# Tuning a minibinder against an FmdB zinc ribbon protein

The surface this binder covers mixes arginines with aromatic and other nonpolar side chains, spread over an N-terminal helix and several loops. It belongs to a regulatory protein FmdB zinc ribbon domain-containing protein from Pseudomonadota.

Target sequence: MVGNEEKYRRMALRRAEGYREPSPPKRPVAAAESYLVAHACFTCRKSFKVHPREEGKAKCPSCAGELHVMGRSFKAPPMKDKEQWMKVQALFAHGLRFFSYRSYPGAPKLPARFKEVERFVAEHPNHPFRVAEPNIRLQPTG

Starting binder, 88 residues: QPVKYLPAKSPDEMDDAFARMPLWAMKKGLPEIVERLMEIMRKINQAEERGIPPKPNKEGGSVHFPALSDEDQRFLYELLQEVKKDEQ

Here is the predicted structure of the unmutated complex.
């Protein structure tokens, strides 16, 4: 059978021969205005859609604490659901962020319960949602 | 060879493209495409964590990814064209 396998293999392996900055969009101001990402305050158990910042950190309007970038597909648990917020915070502290499984075929499903987080992380050291360094200071404090 | 960016008029279209491409590649059994796409998606997500998000250009109908090389952005453009052609 003759297929396009070699075509797609070459397409996948092609790399830039030298570095060059991509050309900016013609009207970058409009693009910047449209991109908001979920942020969370673990103290208040609240989520806000905010522009990500390269420098500085967004502050929680309720407590002035740090807002954390959660990932494009983050869905905040109900504020009253303390166990789910502890689960989310523990995963975040391990360096995971919350993305769509549609974009990551085969990604293991995140655990349903807080008590499962440590085993999950140990069993999946290369989970595709882990995009940041672990930070033990962000672990939940029951 | 000019750099062409992922054609998307809105964040919703961008999200749809990122769902269509890996599904298509999986259905076609193209492991090297899947691997390259996963590498690129990780770069995009790491950049977002660092405050460097994708920059959709509504008037231009495309998305600029500042953290990607020209070749990575060309790959996304070309892959989506293959997906669209195959879906017709």

The binder's first helix lies against target R72 and R102 to P105. Its second runs from target Y8 and A12 past Y104 to Y35, and its third rests on target Y8, M11 and R14.

Each candidate makes one or two swaps in the running best, initially the starting binder, and is compared with it. All structures and changes in binding are computed predictions, not measurements.

## 1. E48→S + D70→S

E48→S + D70→S is predicted to weaken binding greatly. Binder E48, in the second helix, hydrogen-bonds to target Y35 and lies against V37 and R72, whereas binder D70, in the third, has no lasting contact. Losing the glutamate is the likelier cause, but the swaps come together and the candidate cannot be placed reliably. Neither is kept.

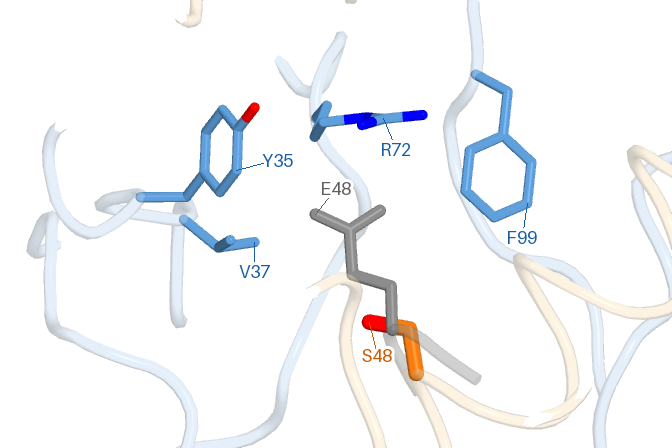
E48→S, with the old side chain gray, the new one orange, and target Y35, V37, R72 and F99 blue. In every panel, a dashed line is a polar contact in that particular model; the text counts only contacts that most of the models share.

## 2. D16→K + E82→Q

With D16→K + E82→Q, predicted binding is about the same. Binder E82, in the third helix, forms a salt bridge with target K7 and a hydrogen bond with Y8; glutamine keeps neither. In the first helix, D16 only grazes target R102, and lysine finds no steady partner. The binder shifts, losing further contacts with target Y8 and R9 while its M14 reaches target R72. The running best stands.

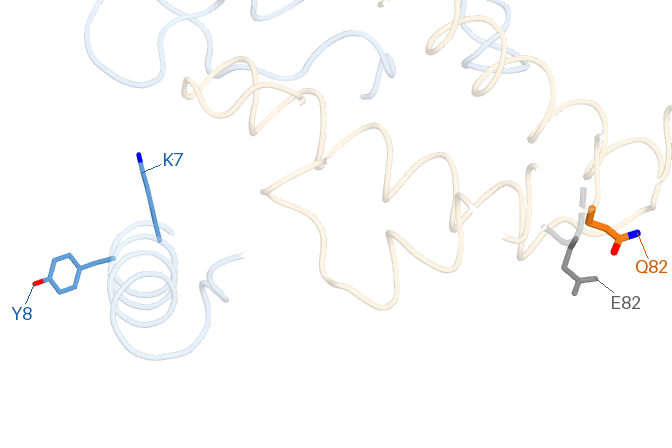
E82→Q beside target K7 and Y8.

## 3. R42→S

R42→S is computed to be highly unfavorable. From the second helix, binder R42 hydrogen-bonds to the backbone of target R130. Serine is probably too small to occupy that space, although there is no trustworthy model of the new complex to inspect. The swap is dropped.

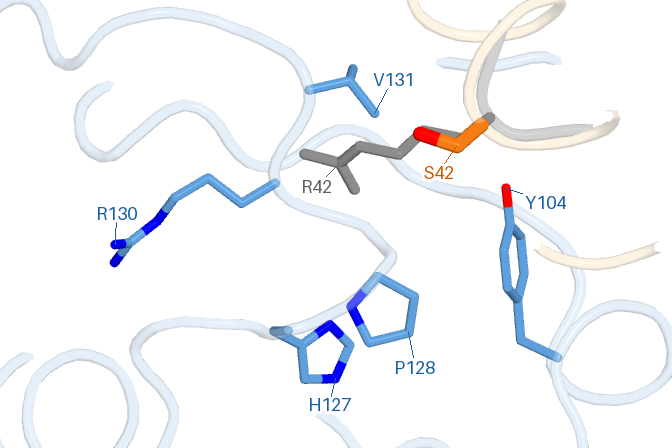
R42→S among target Y104, H127, P128, R130 and V131.

## 4. N45→A + G51→D

The modelled interaction gets much weaker with N45→A + G51→D. Binder N45, in the second helix, touches target F99 and hydrogen-bonds to Y104, a bond alanine's side chain cannot make. Binder G51 sits in a loop skirting target P52 to E54, where aspartate adds bulk and charge. Either swap could explain why no convincing arrangement emerges, and both are discarded.

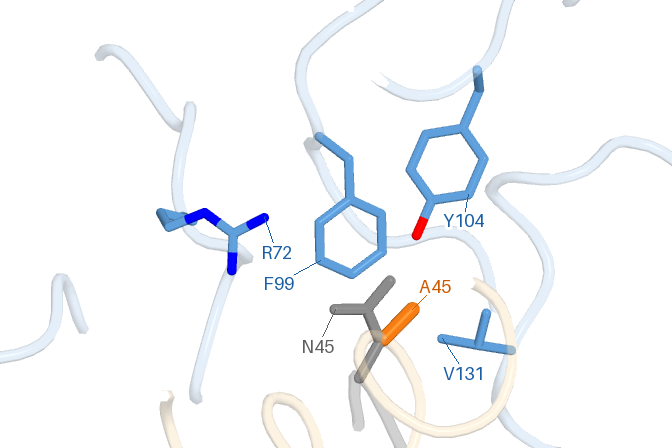
N45→A with target R72, F99, Y104 and V131.

## 5. R42→V + D70→H

R42→V + D70→H is computed to be roughly neutral. Valine gives up the hydrogen bond to target R130 and just brushes Y104 and P128, while histidine comes lightly against target P22. Binder M14 also gains contact with target R72.

The arginine's bond is therefore dispensable here. Valine may supply nonpolar bulk that serine lacks, though help from H70 cannot be excluded. The running best is unchanged.

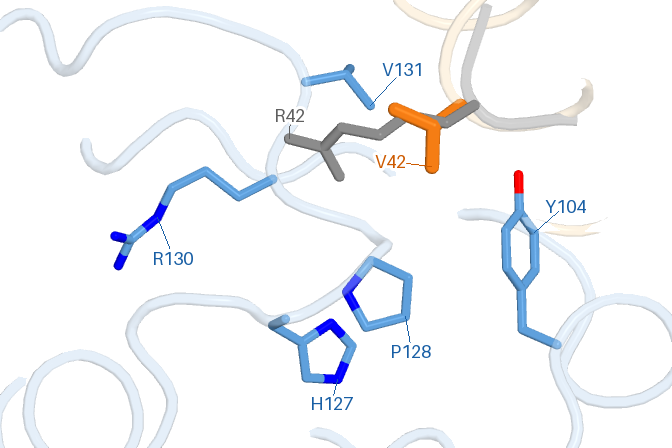
R42→V near target Y104, P128 and R130.

## 6. E82→F

E82→F leaves the modelled interaction essentially as strong as before. The ring lies against target Y8 and M11, replacing glutamate's polar bonds to K7 and Y8. The binder also moves, gaining contacts with target R72, S73 and V131 and losing some with A12, R14 and P105. These exchanges appear to cancel, and E82 stays.

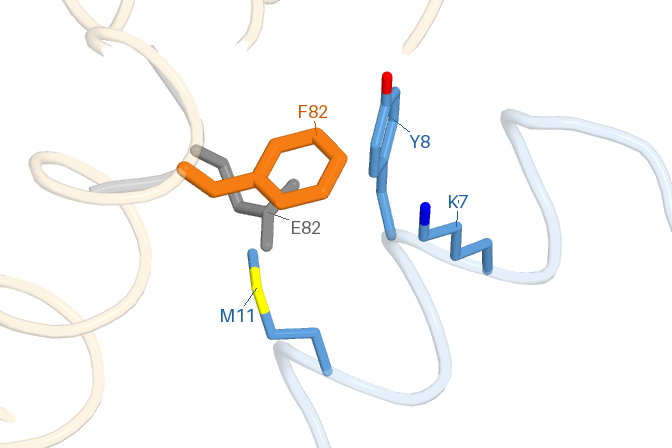
E82→F with target K7, Y8 and M11, the old binder superimposed on the new pose.

## 7. G51→P

G51→P is predicted to destabilize the complex severely. Glycine's faint contacts with target P52, R53 and E54 hardly explain this, and the candidate's placement is uncertain. The binder loop may need a backbone shape that glycine allows and proline forbids, which would also fit the aspartate in candidate 4. Glycine is retained.

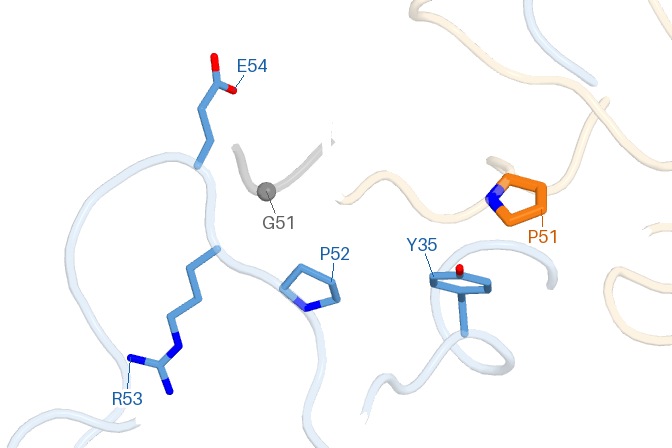
G51→P near target Y35, P52, R53 and E54, the variant overlaid on the earlier pose.

## 8. E49→A

E49→A is predicted to strengthen binding greatly. Binder E49, late in the second helix, forms a salt bridge with target R97; alanine only skims R97, V131 and A132. Elsewhere, binder M14, N45 and P56 gain contacts with target R72, V131 and Y35 respectively, while binder P22 and E48 lose theirs with target P105 and V37.

A salt bridge does not always repay the cost of stripping water from its charges, and a small, helix-favoring residue may let its neighbors settle better. This candidate becomes the running best.

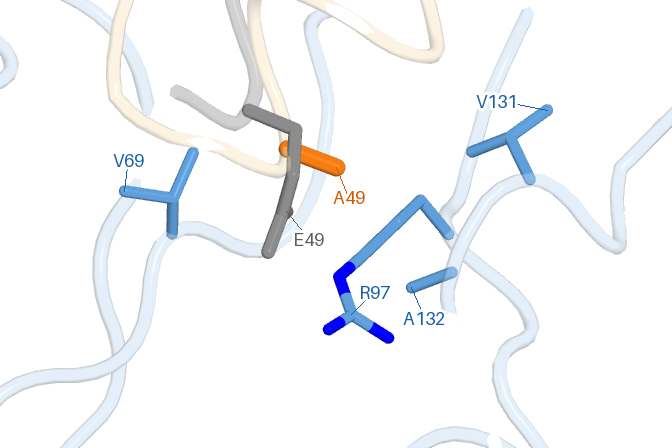
E49→A facing target V69, R97, V131 and A132.

## 9. D15→H

D15→H is computed to be unfavorable. In the first helix, histidine still lies against target R72 but lacks aspartate's salt bridge. The binder shifts, and its D12 pairs with that arginine instead, while binder M14, F18 and I33 lose contacts. A negative charge at position 15 seems to hold the helix in a better position, so D15 remains.

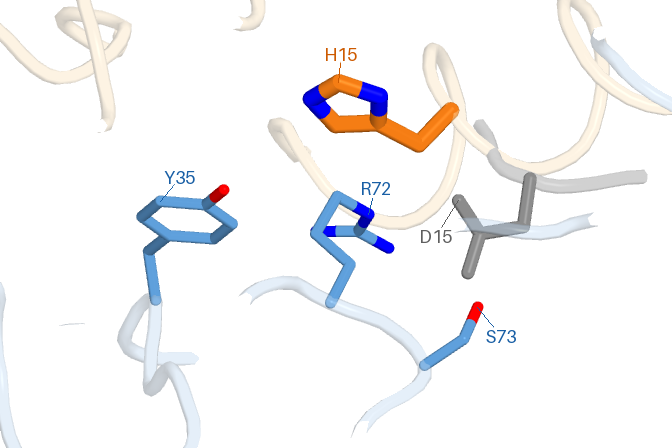
D15→H beside target Y35, R72 and S73.

## 10. I33→L + A49→S

With I33→L + A49→S, the modelled interaction gets weaker. Binder I33, in the second helix, touches target Y8, M11 and A12; leucine, branched differently, misses M11. Serine meets target R97 more closely than alanine does, but brings a polar group back to position 49. Binder P22 also leaves target S103. The cost cannot be assigned to either swap, and neither is carried forward.

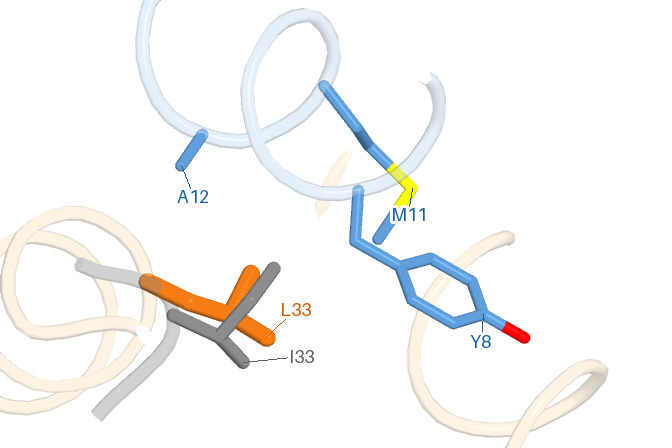
I33→L against target Y8, M11 and A12.

## 11. E48→D

E48→D is predicted to weaken binding sharply. In the running best, binder E48 hydrogen-bonds to target Y35 and forms a salt bridge with R72. Aspartate keeps the charge but is one methylene shorter, and yields no dependable bound structure. Together with the serine in candidate 1, this suggests that reach matters here. E48 is kept.

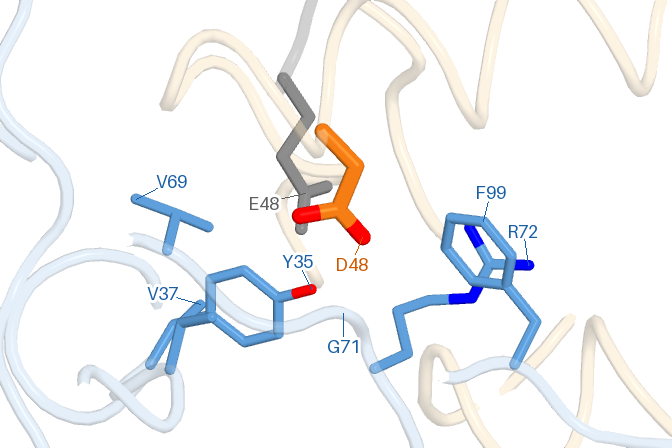
E48→D among target Y35, V37, R72 and F99.

## 12. A19→G + E82→Q

A19→G + E82→Q makes little difference to predicted binding. Glycine removes the first-helix methyl group resting on target R102, and glutamine again loses the bonds to target K7 and Y8. Binder D15 gains contacts with target S100 and S103, perhaps offsetting these losses and others at binder F18, P22 and I33. The running best holds.

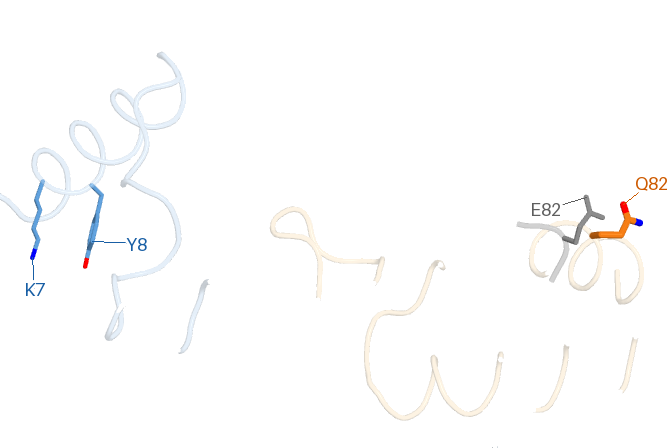
E82→Q next to target K7 and Y8.

## 13. M41→K + P56→I

M41→K + P56→I is computed to be strongly unfavorable. Lysine, in the second helix, keeps methionine's contacts with target S103 and Y104 and adds a hydrogen bond to the S103 backbone. In the binder's first strand, isoleucine stays on target Y35 and adds a backbone hydrogen bond with E33. Binder F18 and P22, however, let go of target S103.

The contacts alone do not explain so large a penalty; partly burying a charge beside target Y104 might. The pair is set aside.

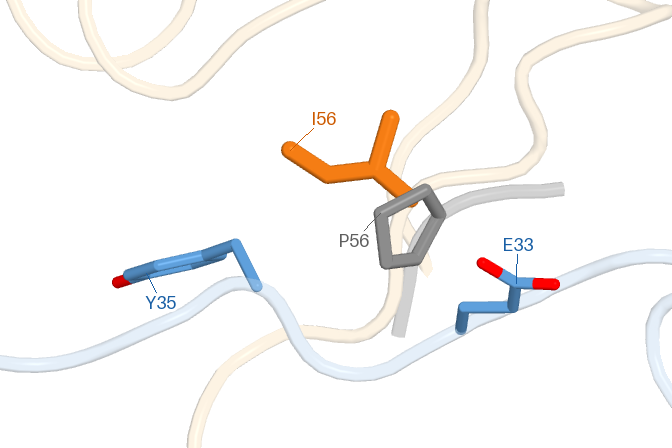
P56→I with target E33 and Y35, the old binder superimposed on the new pose.

## 14. G60→E

G60→E is predicted to stabilize the complex. Neither residue at this binder loop position contacts the target steadily, and binder P56 loses its contact with target A32, so the interface offers no direct explanation. An effect on loop shape or long-range attraction to the target's arginines is possible. The swap joins E49→A in the running best.

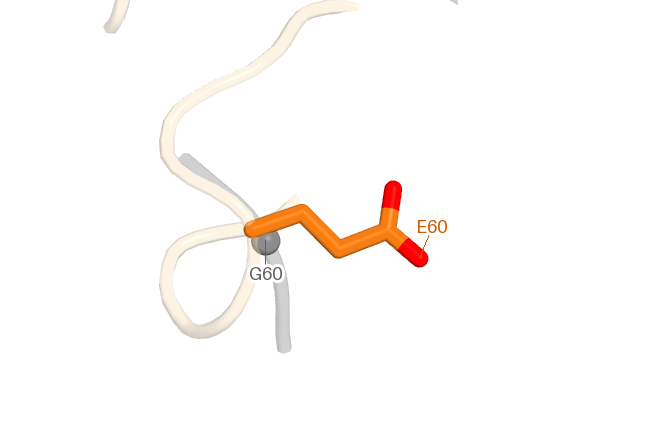
G60→E, with no target residue near enough to show.

## 15. P22→M + P56→I

The modelled interaction gets stronger with P22→M + P56→I. In the first helix, P22 touches target S103, whereas methionine lies on P105, joined by binder L23. Isoleucine again rests on target Y35 and pairs with the backbone of E33; unlike proline, it has an amide hydrogen to donate. Binder D15 gains contacts as F18, R36 and M41 lose some.

Neither swap is isolated, but the result points to M41→K as the likely liability in candidate 13. Both new swaps enter the running best.

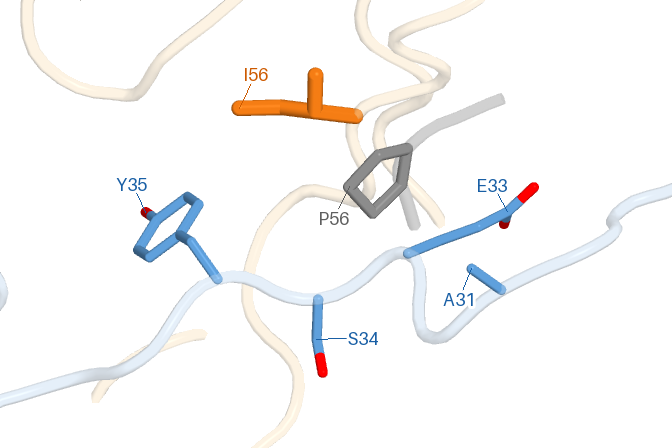
P56→I alongside target A31, E33, S34 and Y35.

## 16. D12→Q + Q46→I

D12→Q + Q46→I leaves computed binding about level. Binder position 12, in the first helix, only grazes target R102 with either residue, and isoleucine in the second helix touches target V131 as glutamine does. Binder L23 loses target P105 and binder E32 its salt bridge with target R9, at no evident net cost. Neither swap is adopted.

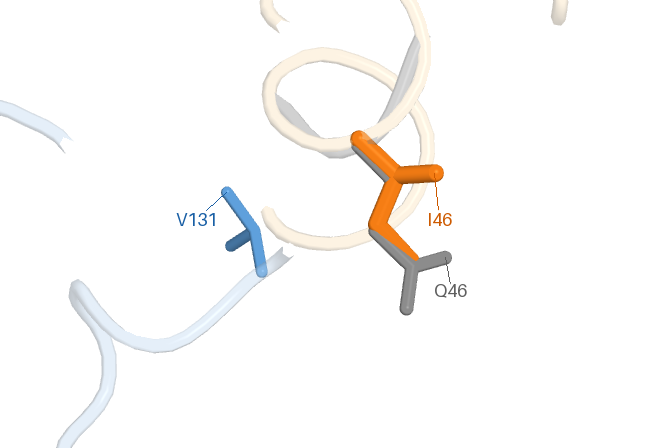
Q46→I against target V131.

## What the target wants from a binder

The best design overall is candidate 15, carrying P22→M + E49→A + P56→I + G60→E. It is predicted to bind far more strongly than the starting binder, with a confidently modelled interface.

Final sequence: QPVKYLPAKSPDEMDDAFARMMLWAMKKGLPEIVERLMEIMRKINQAEARGIPPKINKEEGSVHFPALSDEDQRFLYELLQEVKKDEQ

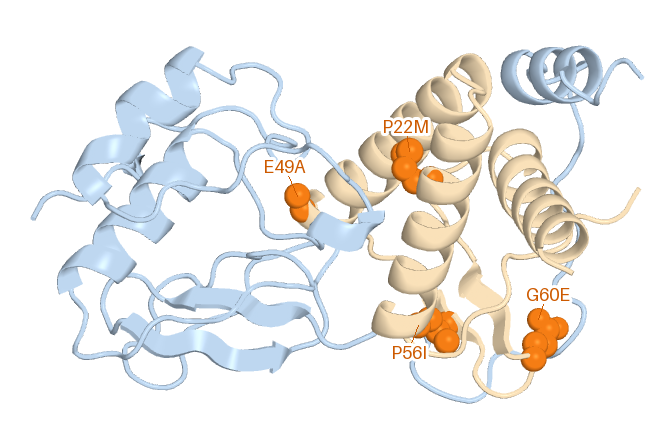
The final complex, with the target pale blue, the binder pale orange and the side chains that differ from the start as orange spheres.

The predictions favor acidic binder side chains around target R72: aspartate at 15 and the full length of glutamate at 48, which also reaches target Y35. They favor a small nonpolar residue at binder position 49, even at the price of a salt bridge, and glutamate at 60, for unclear reasons.

Paired swaps give more tentative support to binder M41 and N45 against target Y104, I33 against the target's N-terminal helix, M22 on target P105, and I56, whose backbone can pair with target E33. Binder positions 12, 16, 19, 46 and 82 tolerate the replacements tried.

The predictions argue against shortening binder E48, replacing G51 with proline and, probably, putting a charge at 41. They also disfavor serine at 42, where arginine serves and valine appears acceptable.